Target, an anti-sigma factor antagonist (possibly a single domain of it) from an unclassified Candidatus Riflebacteria organism: MGATMEVKSQLKDKVNVIQIIGDLDSNSAPAAEAEMAKHIVAGCCIVLDFSGLHYISSAGLRVLLMIGKQLKTVGGRWAFCGLSEETADIMEMTGFSGFFTMYPDLKTALSNLSAKQA

Starting nanobody: QVQLVETGGGLVQAGGSLRLSCATSGFIFDALSIGWYRQAPGKERELVASIVIGEFTNYADSVKGRFTISRDNAKNTISLEMNSLKPDDTAVYYCNIGLNFDNLGNNWGQGTQVTVSS

Here is the predicted structure of the unmutated complex.
């Protein structure tokens, strides 16, 4: 992990909450991908928490799309939370939101993903 | 500033087909996103189809299976193949290019009118 980006994970209600803190860019993207991939197993349930995200580049977005593809392959479920309003609007405008389920905060994401596990 | 020129619109009967083309003044292979949008009278502009990070396609639910977005990087053109057209597809269609995360989608062309009669 570089000093400009951290990945923190914890298990809540059978959901792996993975927080991305700092910059997700071409320098940090390989490490972030490696950390996220550790949680991709059959039937997994993941929330990516971006409340600490400062910046995301096209390289970072590519990692998210590739992780989403891997999750679909193994039947995993996932969602985003904590994106700034500006970033979420840009993702909607460009069509990135078509590949992700996004919630405003962690509580909402956990509520929706936990309910579907039943 | 990227200049965008949409062509290929027209009047067509329901069930018919049209192919829209967008000539661009900039290189599209480096774009964060490329897309087709439409605006019907009295409605907000909506995303119809996009290619994000050069490889991931997304479609609005209303057009899935009927529309296909494509690109030709050598000619700097973006296309939208529209099949099984419905009166609800009537709108002015616009292409757009998001070159990077900070400079998305603020430069629109005149658009091309698509009118689908019953």
């Amino acid at each position: 992990m570089g000093a400009t980006m951290e990945v923190k994970s914890q298990l809540k209600d059978k959901v792996n909450v993975i927080q991305i803190i700092g910059d997700l860019d071409s320098n940090s993207a390989p490490a972030a991908e490696a950390e996220m991939a550790k949680h991709i197993v059959a039937g997994c349930c993941i929330v990516l928490d971006f409340s600490g995200l400062h910046y995301i580049s096209s390289a970072g977005l590519r990692v998210l799309l590739m992780i989403g593809k891997q999750l679909k392959t193994v039947g995993g479920r996932w969602a985003f939370c904590g994106l700034s309003e500006e970033t979420a609007d840009i993702m909607e405008m460009t069509g990135f939101s078509g590949f992700f389920t996004m919630y405003p905060d962690l509580k909402t994401a956990l509520s929706n993903l936990s309910a579907k596990q039943a | 500033q990227v200049q965008l020129v949409e062509t290929g619109g027209g009047l067509v009967q329901a069930g018919g087909s049209l192919r829209l083309s967008c000539a661009t003044s900039g290189f599209i292979f480096d774009a964060l996103s490329i897309g087709w949008y439409r605006q019907a009278p009295g409605k907000e502009r909506e995303l119809v189809a996009s290619i994000v990070i050069g490889e991931f396609t997304n479609y609005a639910d209303s057009v899935k299976g009927r529309f296909t977005i494509s690109r030709d990087n050598a000619k700097n053109t973006i296309s939208l193949e529209m099949n099984s057209l419905k009166p609800d597809d009537t709108a002015v269609y616009y292409c757009n290019i998001g070159l990077n995360f900070d400079n998305l989608g603020n430069n629109w062309g005149q658009g091309t009118q698509v009118t689908v009669s019953s």

The site is a largely hydrophobic patch where the target's helices present Leu61, Leu65, Ile90, Thr94, Phe96 and Phe99, with charged Arg62 alongside. All three CDR loops of the binder reach it. Numbering runs sequentially along each chain and follows no antibody scheme. Every structure, and every gain or loss in binding, is computed, and none has been checked by experiment. Each step makes two replacements in the incumbent, the best binder so far, and is compared with it.

Step 1 changes CDR2 Val52 to Ala and Glu55 to Tyr. The valine rests on the target's Phe96 and Phe99, and the glutamate forms a salt bridge with its Arg62. The pair is predicted to weaken binding and is dropped. The variant has no reliable placement, but less hydrophobic bulk and a lost charge pair are both plausible costs.

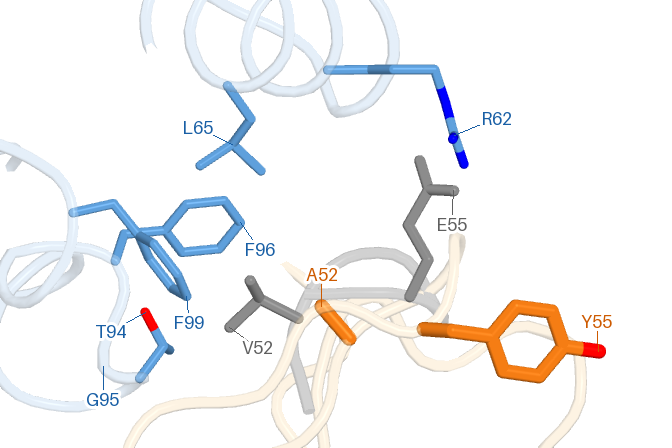
Binder Val52 to Ala and Glu55 to Tyr near target Arg62, Phe96 and Phe99, with old side chains gray, new ones orange and target residues blue. These views use one predicted model apiece and draw its polar contacts as dashes; the text follows the consensus of the predictions, so the two can differ.

Step 2 takes Glu55 to Trp and Thr57 to Met. The glutamate pairs with the target's Arg62, while the threonine only grazes its Phe99. This is expected to hurt, so the starting design stays. The new geometry is uncertain, though tryptophan cannot supply the negative charge that suits an arginine.

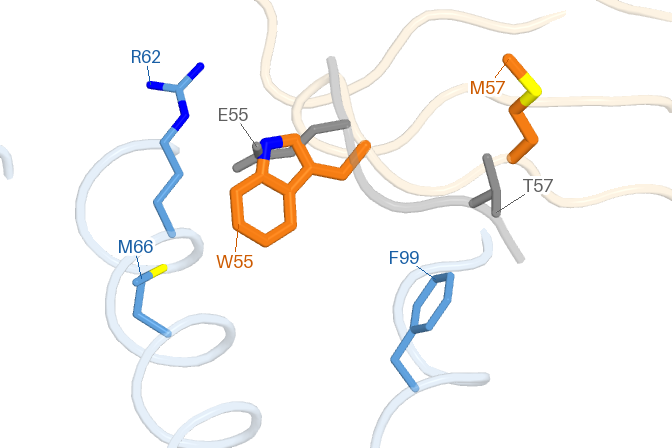
Binder Glu55 to Trp and Thr57 to Met beside target Arg62, Met66 and Phe99.

Step 3 replaces CDR1 Ser33, which touches the target's Thr94, with His, and CDR2 Phe56, which lies against its Leu65 and Phe99, with Ile. By the model, the variant is less likely to bind, and it is set aside. Without a dependable structure, crowding by the larger histidine and a poor fit of the branched isoleucine remain guesses.

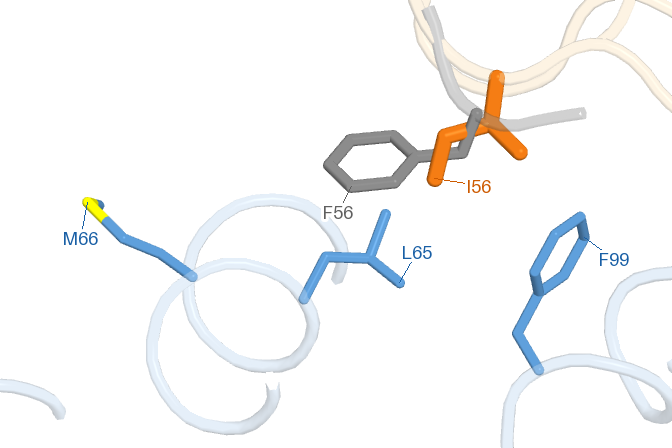
Binder Phe56 to Ile near target Leu65, Met66 and Phe99.

Step 4 changes CDR2 Asn58 to Asp and CDR3 Phe101 to Ser. The asparagine hydrogen-bonds to the backbone of the target's Gly95 and touches Phe99; the phenylalanine meets the target's Ile56, Leu61 and Ile90. Binding is predicted to weaken, and neither replacement stays. No clear pose emerges, but serine probably leaves a hydrophobic hollow unfilled, and aspartate lacks the amide's hydrogen-bond donor.

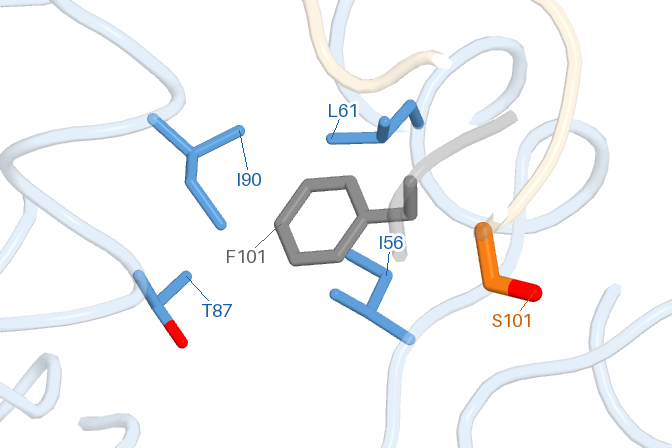
Binder Phe101 to Ser among target Ile56, Leu61, Thr87 and Ile90.

Step 5 takes CDR1 Phe29, which has no consistent target contact, to Ser, and Val52, on the target's Phe96 and Phe99, to Leu. The pair is expected to help and gives a new incumbent. Leu52 keeps both rings and adds the target's Thr94, while binder Ile53 loses Phe96. Ser29 stays off the interface, so leucine's longer reach is the likelier reason, though it is not tested alone.

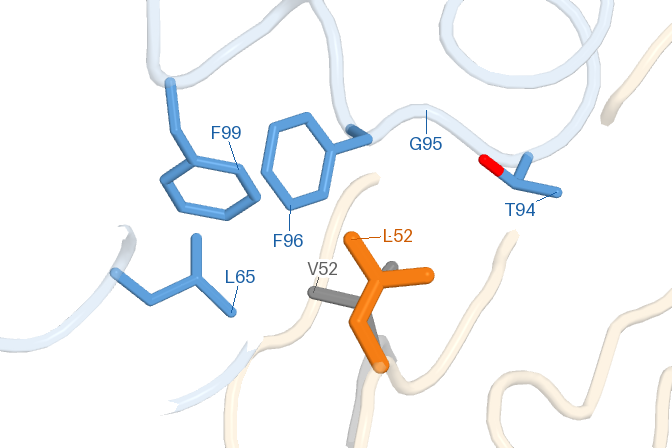
Binder Val52 to Leu against target Thr94, Phe96 and Phe99.

Step 6 changes CDR2 Ile53 to Val and CDR3 Leu104 to Pro. The isoleucine touches the target's Arg62 and Leu65, and the leucine its Ile90 and Thr94. Predicted binding strengthens, and both are carried forward. Val53 meets the target's Ser58, Arg62 and Phe96, Pro104 keeps only Ile90, and binder Phe56 loses a contact with the target's Lys69. The smaller valine may seat better and proline may stiffen the loop, but the contacts do not settle it.

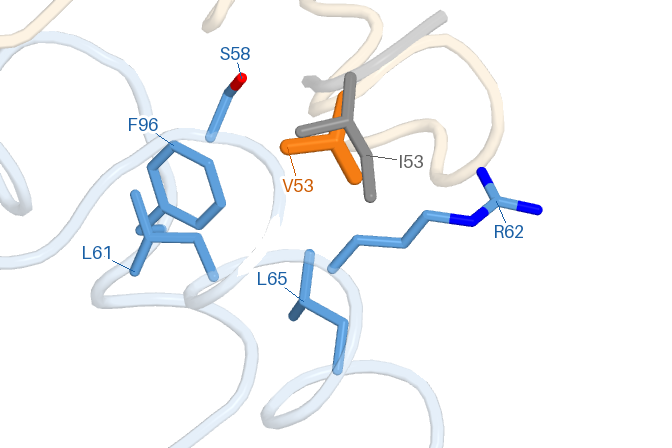
Binder Ile53 to Val near target Ser58, Arg62, Leu65 and Phe96.

Step 7 takes Phe56, now against the target's Leu65, Met66 and Phe99, to Leu, and CDR3 Asp102, which has no lasting partner, to Leu. The model makes this variant much less likely to bind, and the incumbent holds. It yields no trustworthy complex, so the cause is unexplained.

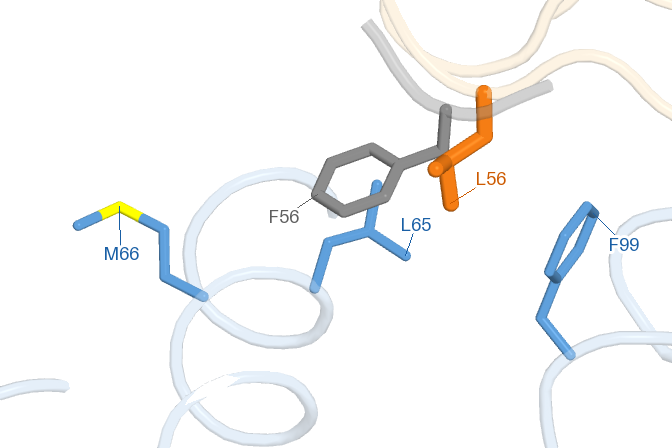
Binder Phe56 to Leu beside target Leu65, Met66 and Phe99.

Step 8 changes Leu52 to Trp and Phe56 to Met. The leucine covers the target's Thr94, Phe96 and Phe99, and the phenylalanine its Leu65, Met66 and Phe99. The pair is expected to hurt badly and is discarded. The binder's position is unresolved; tryptophan may be too large for the space leucine fills.

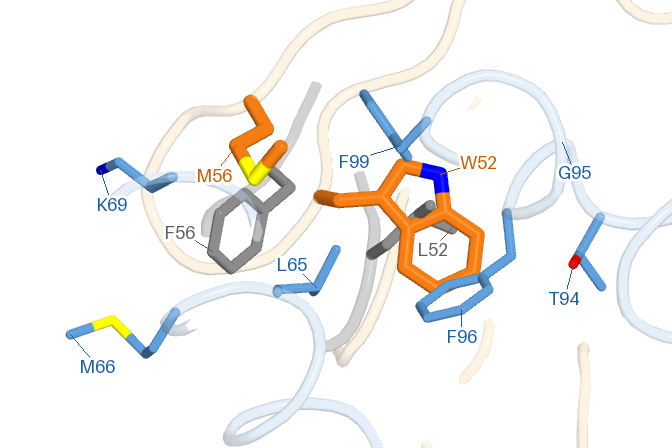
Binder Leu52 to Trp and Phe56 to Met near target Leu65, Phe96 and Phe99.

Step 9 revisits those positions, which share the target's Phe99, with Leu52 to Phe and Phe56 to Tyr. A large weakening is predicted, and the incumbent stands. Again there is no firm pose. A rigid ring at 52 may crowd the target's own rings, or the added hydroxyl at 56 may lack a partner.

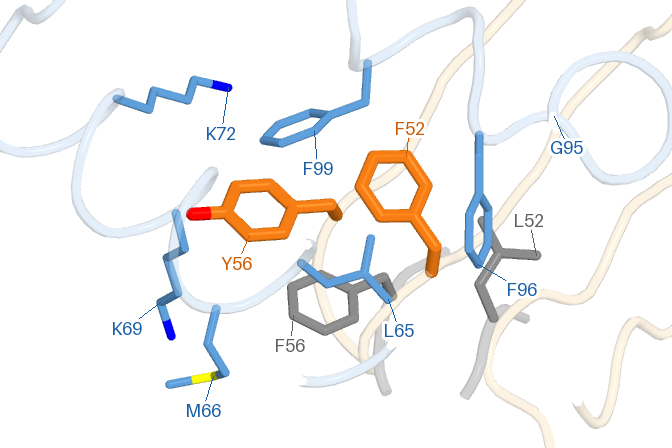
Binder Leu52 to Phe and Phe56 to Tyr near target Leu65, Phe96 and Phe99.

Step 10 combines Phe56 to Leu, by the target's Leu65, Met66 and Phe99, with Phe101 to Ile. Phe101 sits among the target's Ile56, Leu61, Thr87, Ile90 and Met91. This variant is far less likely to bind, by the model, and is not kept. Its placement is unclear, but isoleucine branches close to the backbone and may fit that hollow poorly.

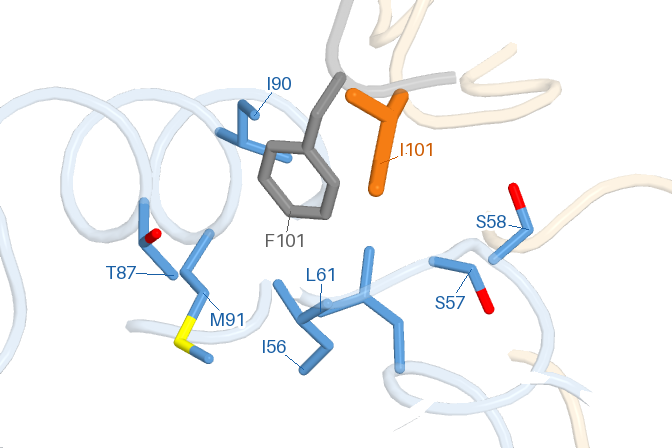
Binder Phe101 to Ile among target Ile56, Leu61, Thr87, Ile90 and Met91.

Step 11 takes Leu52, on the target's Thr94, Phe96 and Phe99, to Trp, and Glu55, paired with its Arg62, to Leu. Binding is predicted to weaken sharply, so both are dropped. With no credible structure, excess bulk cannot be told apart from the loss of charge as the cause.

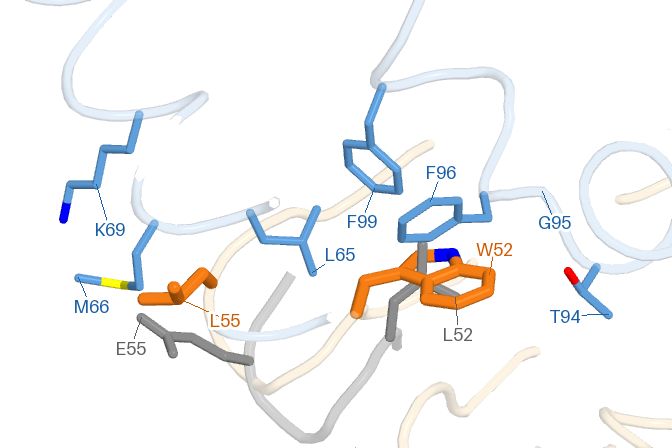
Binder Leu52 to Trp and Glu55 to Leu near target Leu65, Lys69, Phe96 and Phe99.

Step 12 changes Leu52, on that same patch, to Ile, and returns Pro104, on the target's Ile90, to Leu. This is expected to hurt, and the incumbent remains. Ile52 keeps the target's Phe96 and Phe99 but trades Thr94 for Leu65, and binder Val53 loses Phe96. Leu104 regains Thr94, evidently without compensating. Side-chain shape at 52 may matter as much as size.

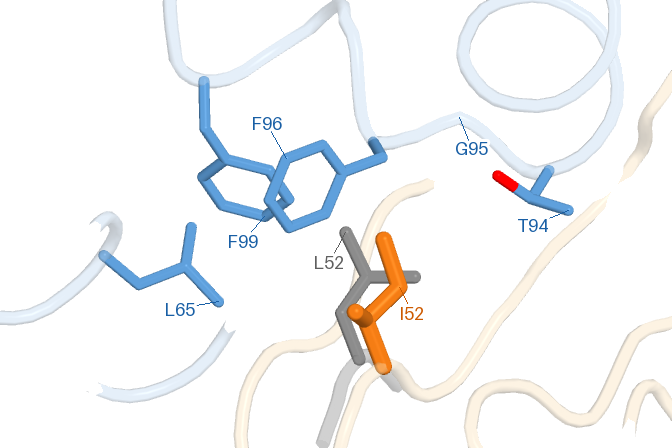
Binder Leu52 to Ile near target Leu65, Thr94, Phe96 and Phe99.

Step 13 pairs Ser33 to Gly with Leu52 to Ile. Both old residues touch the target's Thr94, and the leucine also meets Phe96 and Phe99. The model expects much weaker binding, and the variant is set aside. It cannot be placed with confidence; the two replacements together may leave Thr94 poorly covered.

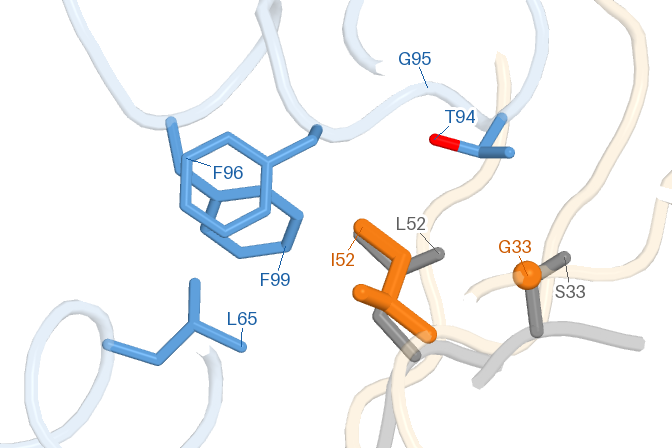
Binder Ser33 to Gly and Leu52 to Ile near target Thr94, Phe96 and Phe99.

Step 14 changes Gly98 to Ile and Asp102 to Leu, two CDR3 positions without a consistent target contact. The pair is predicted to strengthen binding and becomes the incumbent. Ile98 reaches the target's Ile90, and Leu102 lies along its loop at Leu53, His54 and Tyr55. Binder Phe101 gains a backbone hydrogen bond to the target's Thr87, while binder Leu32 and Val53 pick up the target's Ser57 and Leu61, respectively. Leu32 loses the target's Phe96, binder Phe56 loses Met66, and framework Tyr37 loses its hydrogen bond to the target's Met93. The wider hydrophobic footprint probably outweighs these losses. Leu102 was also in step 7, so any benefit seems to depend on context.

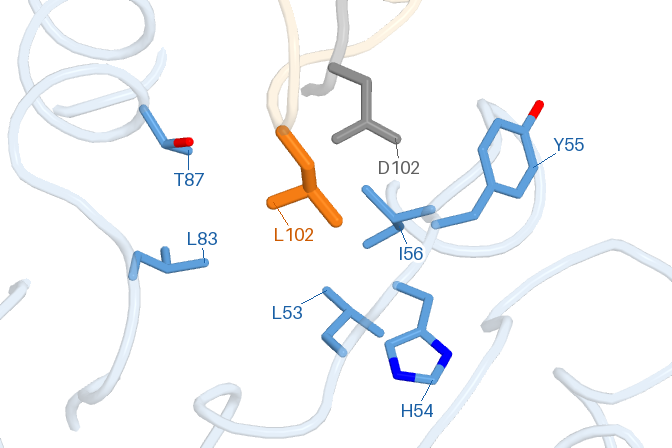
Binder Asp102 to Leu beside target Leu53, His54 and Tyr55.

Step 15 returns Leu52, on the target's Thr94, Phe96 and Phe99, to Val, and takes Pro104, on its Ile90, to Thr. These are expected to hurt greatly and are not kept. Val52 loses Thr94, while Thr104 still touches Ile90. Binder Ile98 shifts from Ile90 to Thr94, and Phe101 loses its bond to the target's Thr87. Shorter reach at 52 and a looser CDR3 could both contribute.

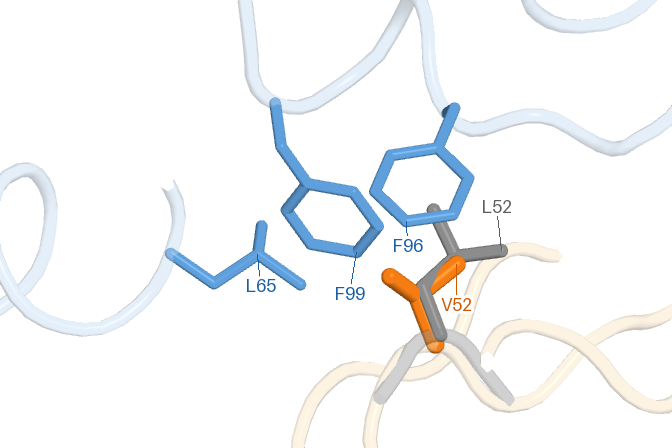
Binder Leu52 to Val near target Leu65, Phe96 and Phe99.

Step 16 changes Phe56 to Leu and Phe101 to Leu. The first ring touches the target's Leu65 and Phe99; the second meets its Leu61, Ile90, Met91 and Phe96. By the model, this variant is more likely to bind, and it takes over. Leu56 keeps both partners. Leu101 meets the target's Ile56, Leu61 and Phe96 and retains the backbone bond to Thr87. Binder Asn100 gains the target's Tyr55 and Leu102 gains Thr87, while Val53 loses a backbone hydrogen bond to Arg62. A smaller residue at 101 may let CDR3 settle closer. Since Leu56 also appeared in steps 7 and 10, it may simply be tolerated in this setting.

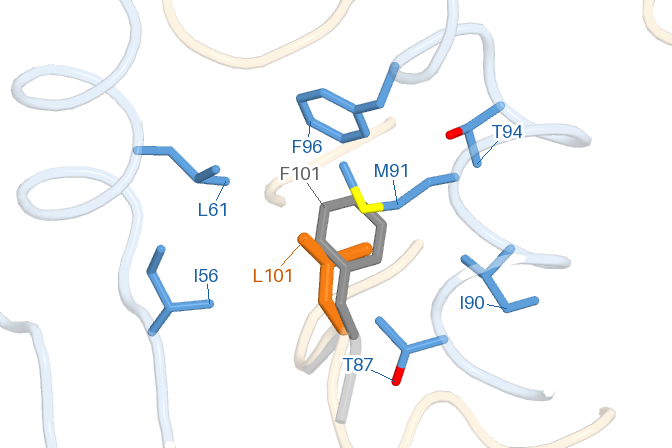
Binder Phe101 to Leu among target Ile56, Leu61, Thr87 and Phe96.

That variant is the best overall, with a confidently modelled interface and far stronger predicted binding than the start. It carries Ser29, Leu52, Val53, Leu56, Ile98, Leu101, Leu102 and Pro104.

Final nanobody: QVQLVETGGGLVQAGGSLRLSCATSGFISDALSIGWYRQAPGKERELVASILVGELTNYADSVKGRFTISRDNAKNTISLEMNSLKPDDTAVYYCNIILNLLNPGNNWGQGTQVTVSS

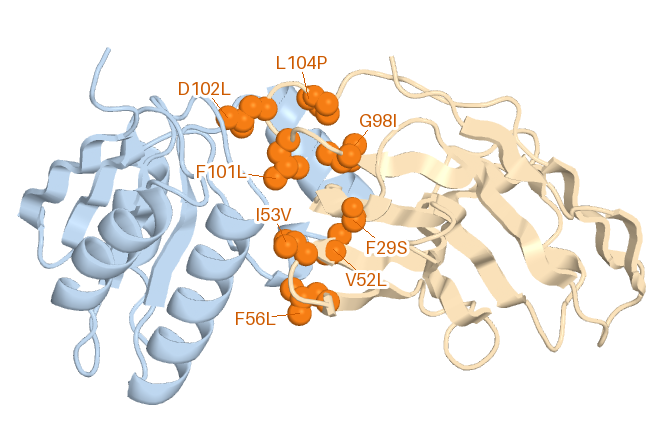
The final complex, with the target pale blue, the binder pale orange and side chains that differ from the start as orange spheres.

The predictions favor medium-sized aliphatic side chains on this target, although no replacement was tested alone. In CDR2, they favor Leu52 over the target's Thr94, Phe96 and Phe99, a compact Val53 by its Leu61 and Arg62, and leucine or phenylalanine at 56 against its Leu65 and Phe99. In CDR3, they favor Ile98 and Pro104 on the target's Ile90, Leu101 in the hollow by its Ile56, Leu61 and Phe96, and Leu102 along its Leu53 to Tyr55 loop. Binder Ser33 and Ser50 stay at the target's Thr94, the latter hydrogen-bonding to its backbone.

The predictions disfavor smaller, beta-branched or aromatic substitutes for Leu52, serine or isoleucine at 101, and changes to Ser33. Every variant lacking Glu55 also fares worse in the model, so keeping it is prudent, even though its salt bridge is not among the final contacts.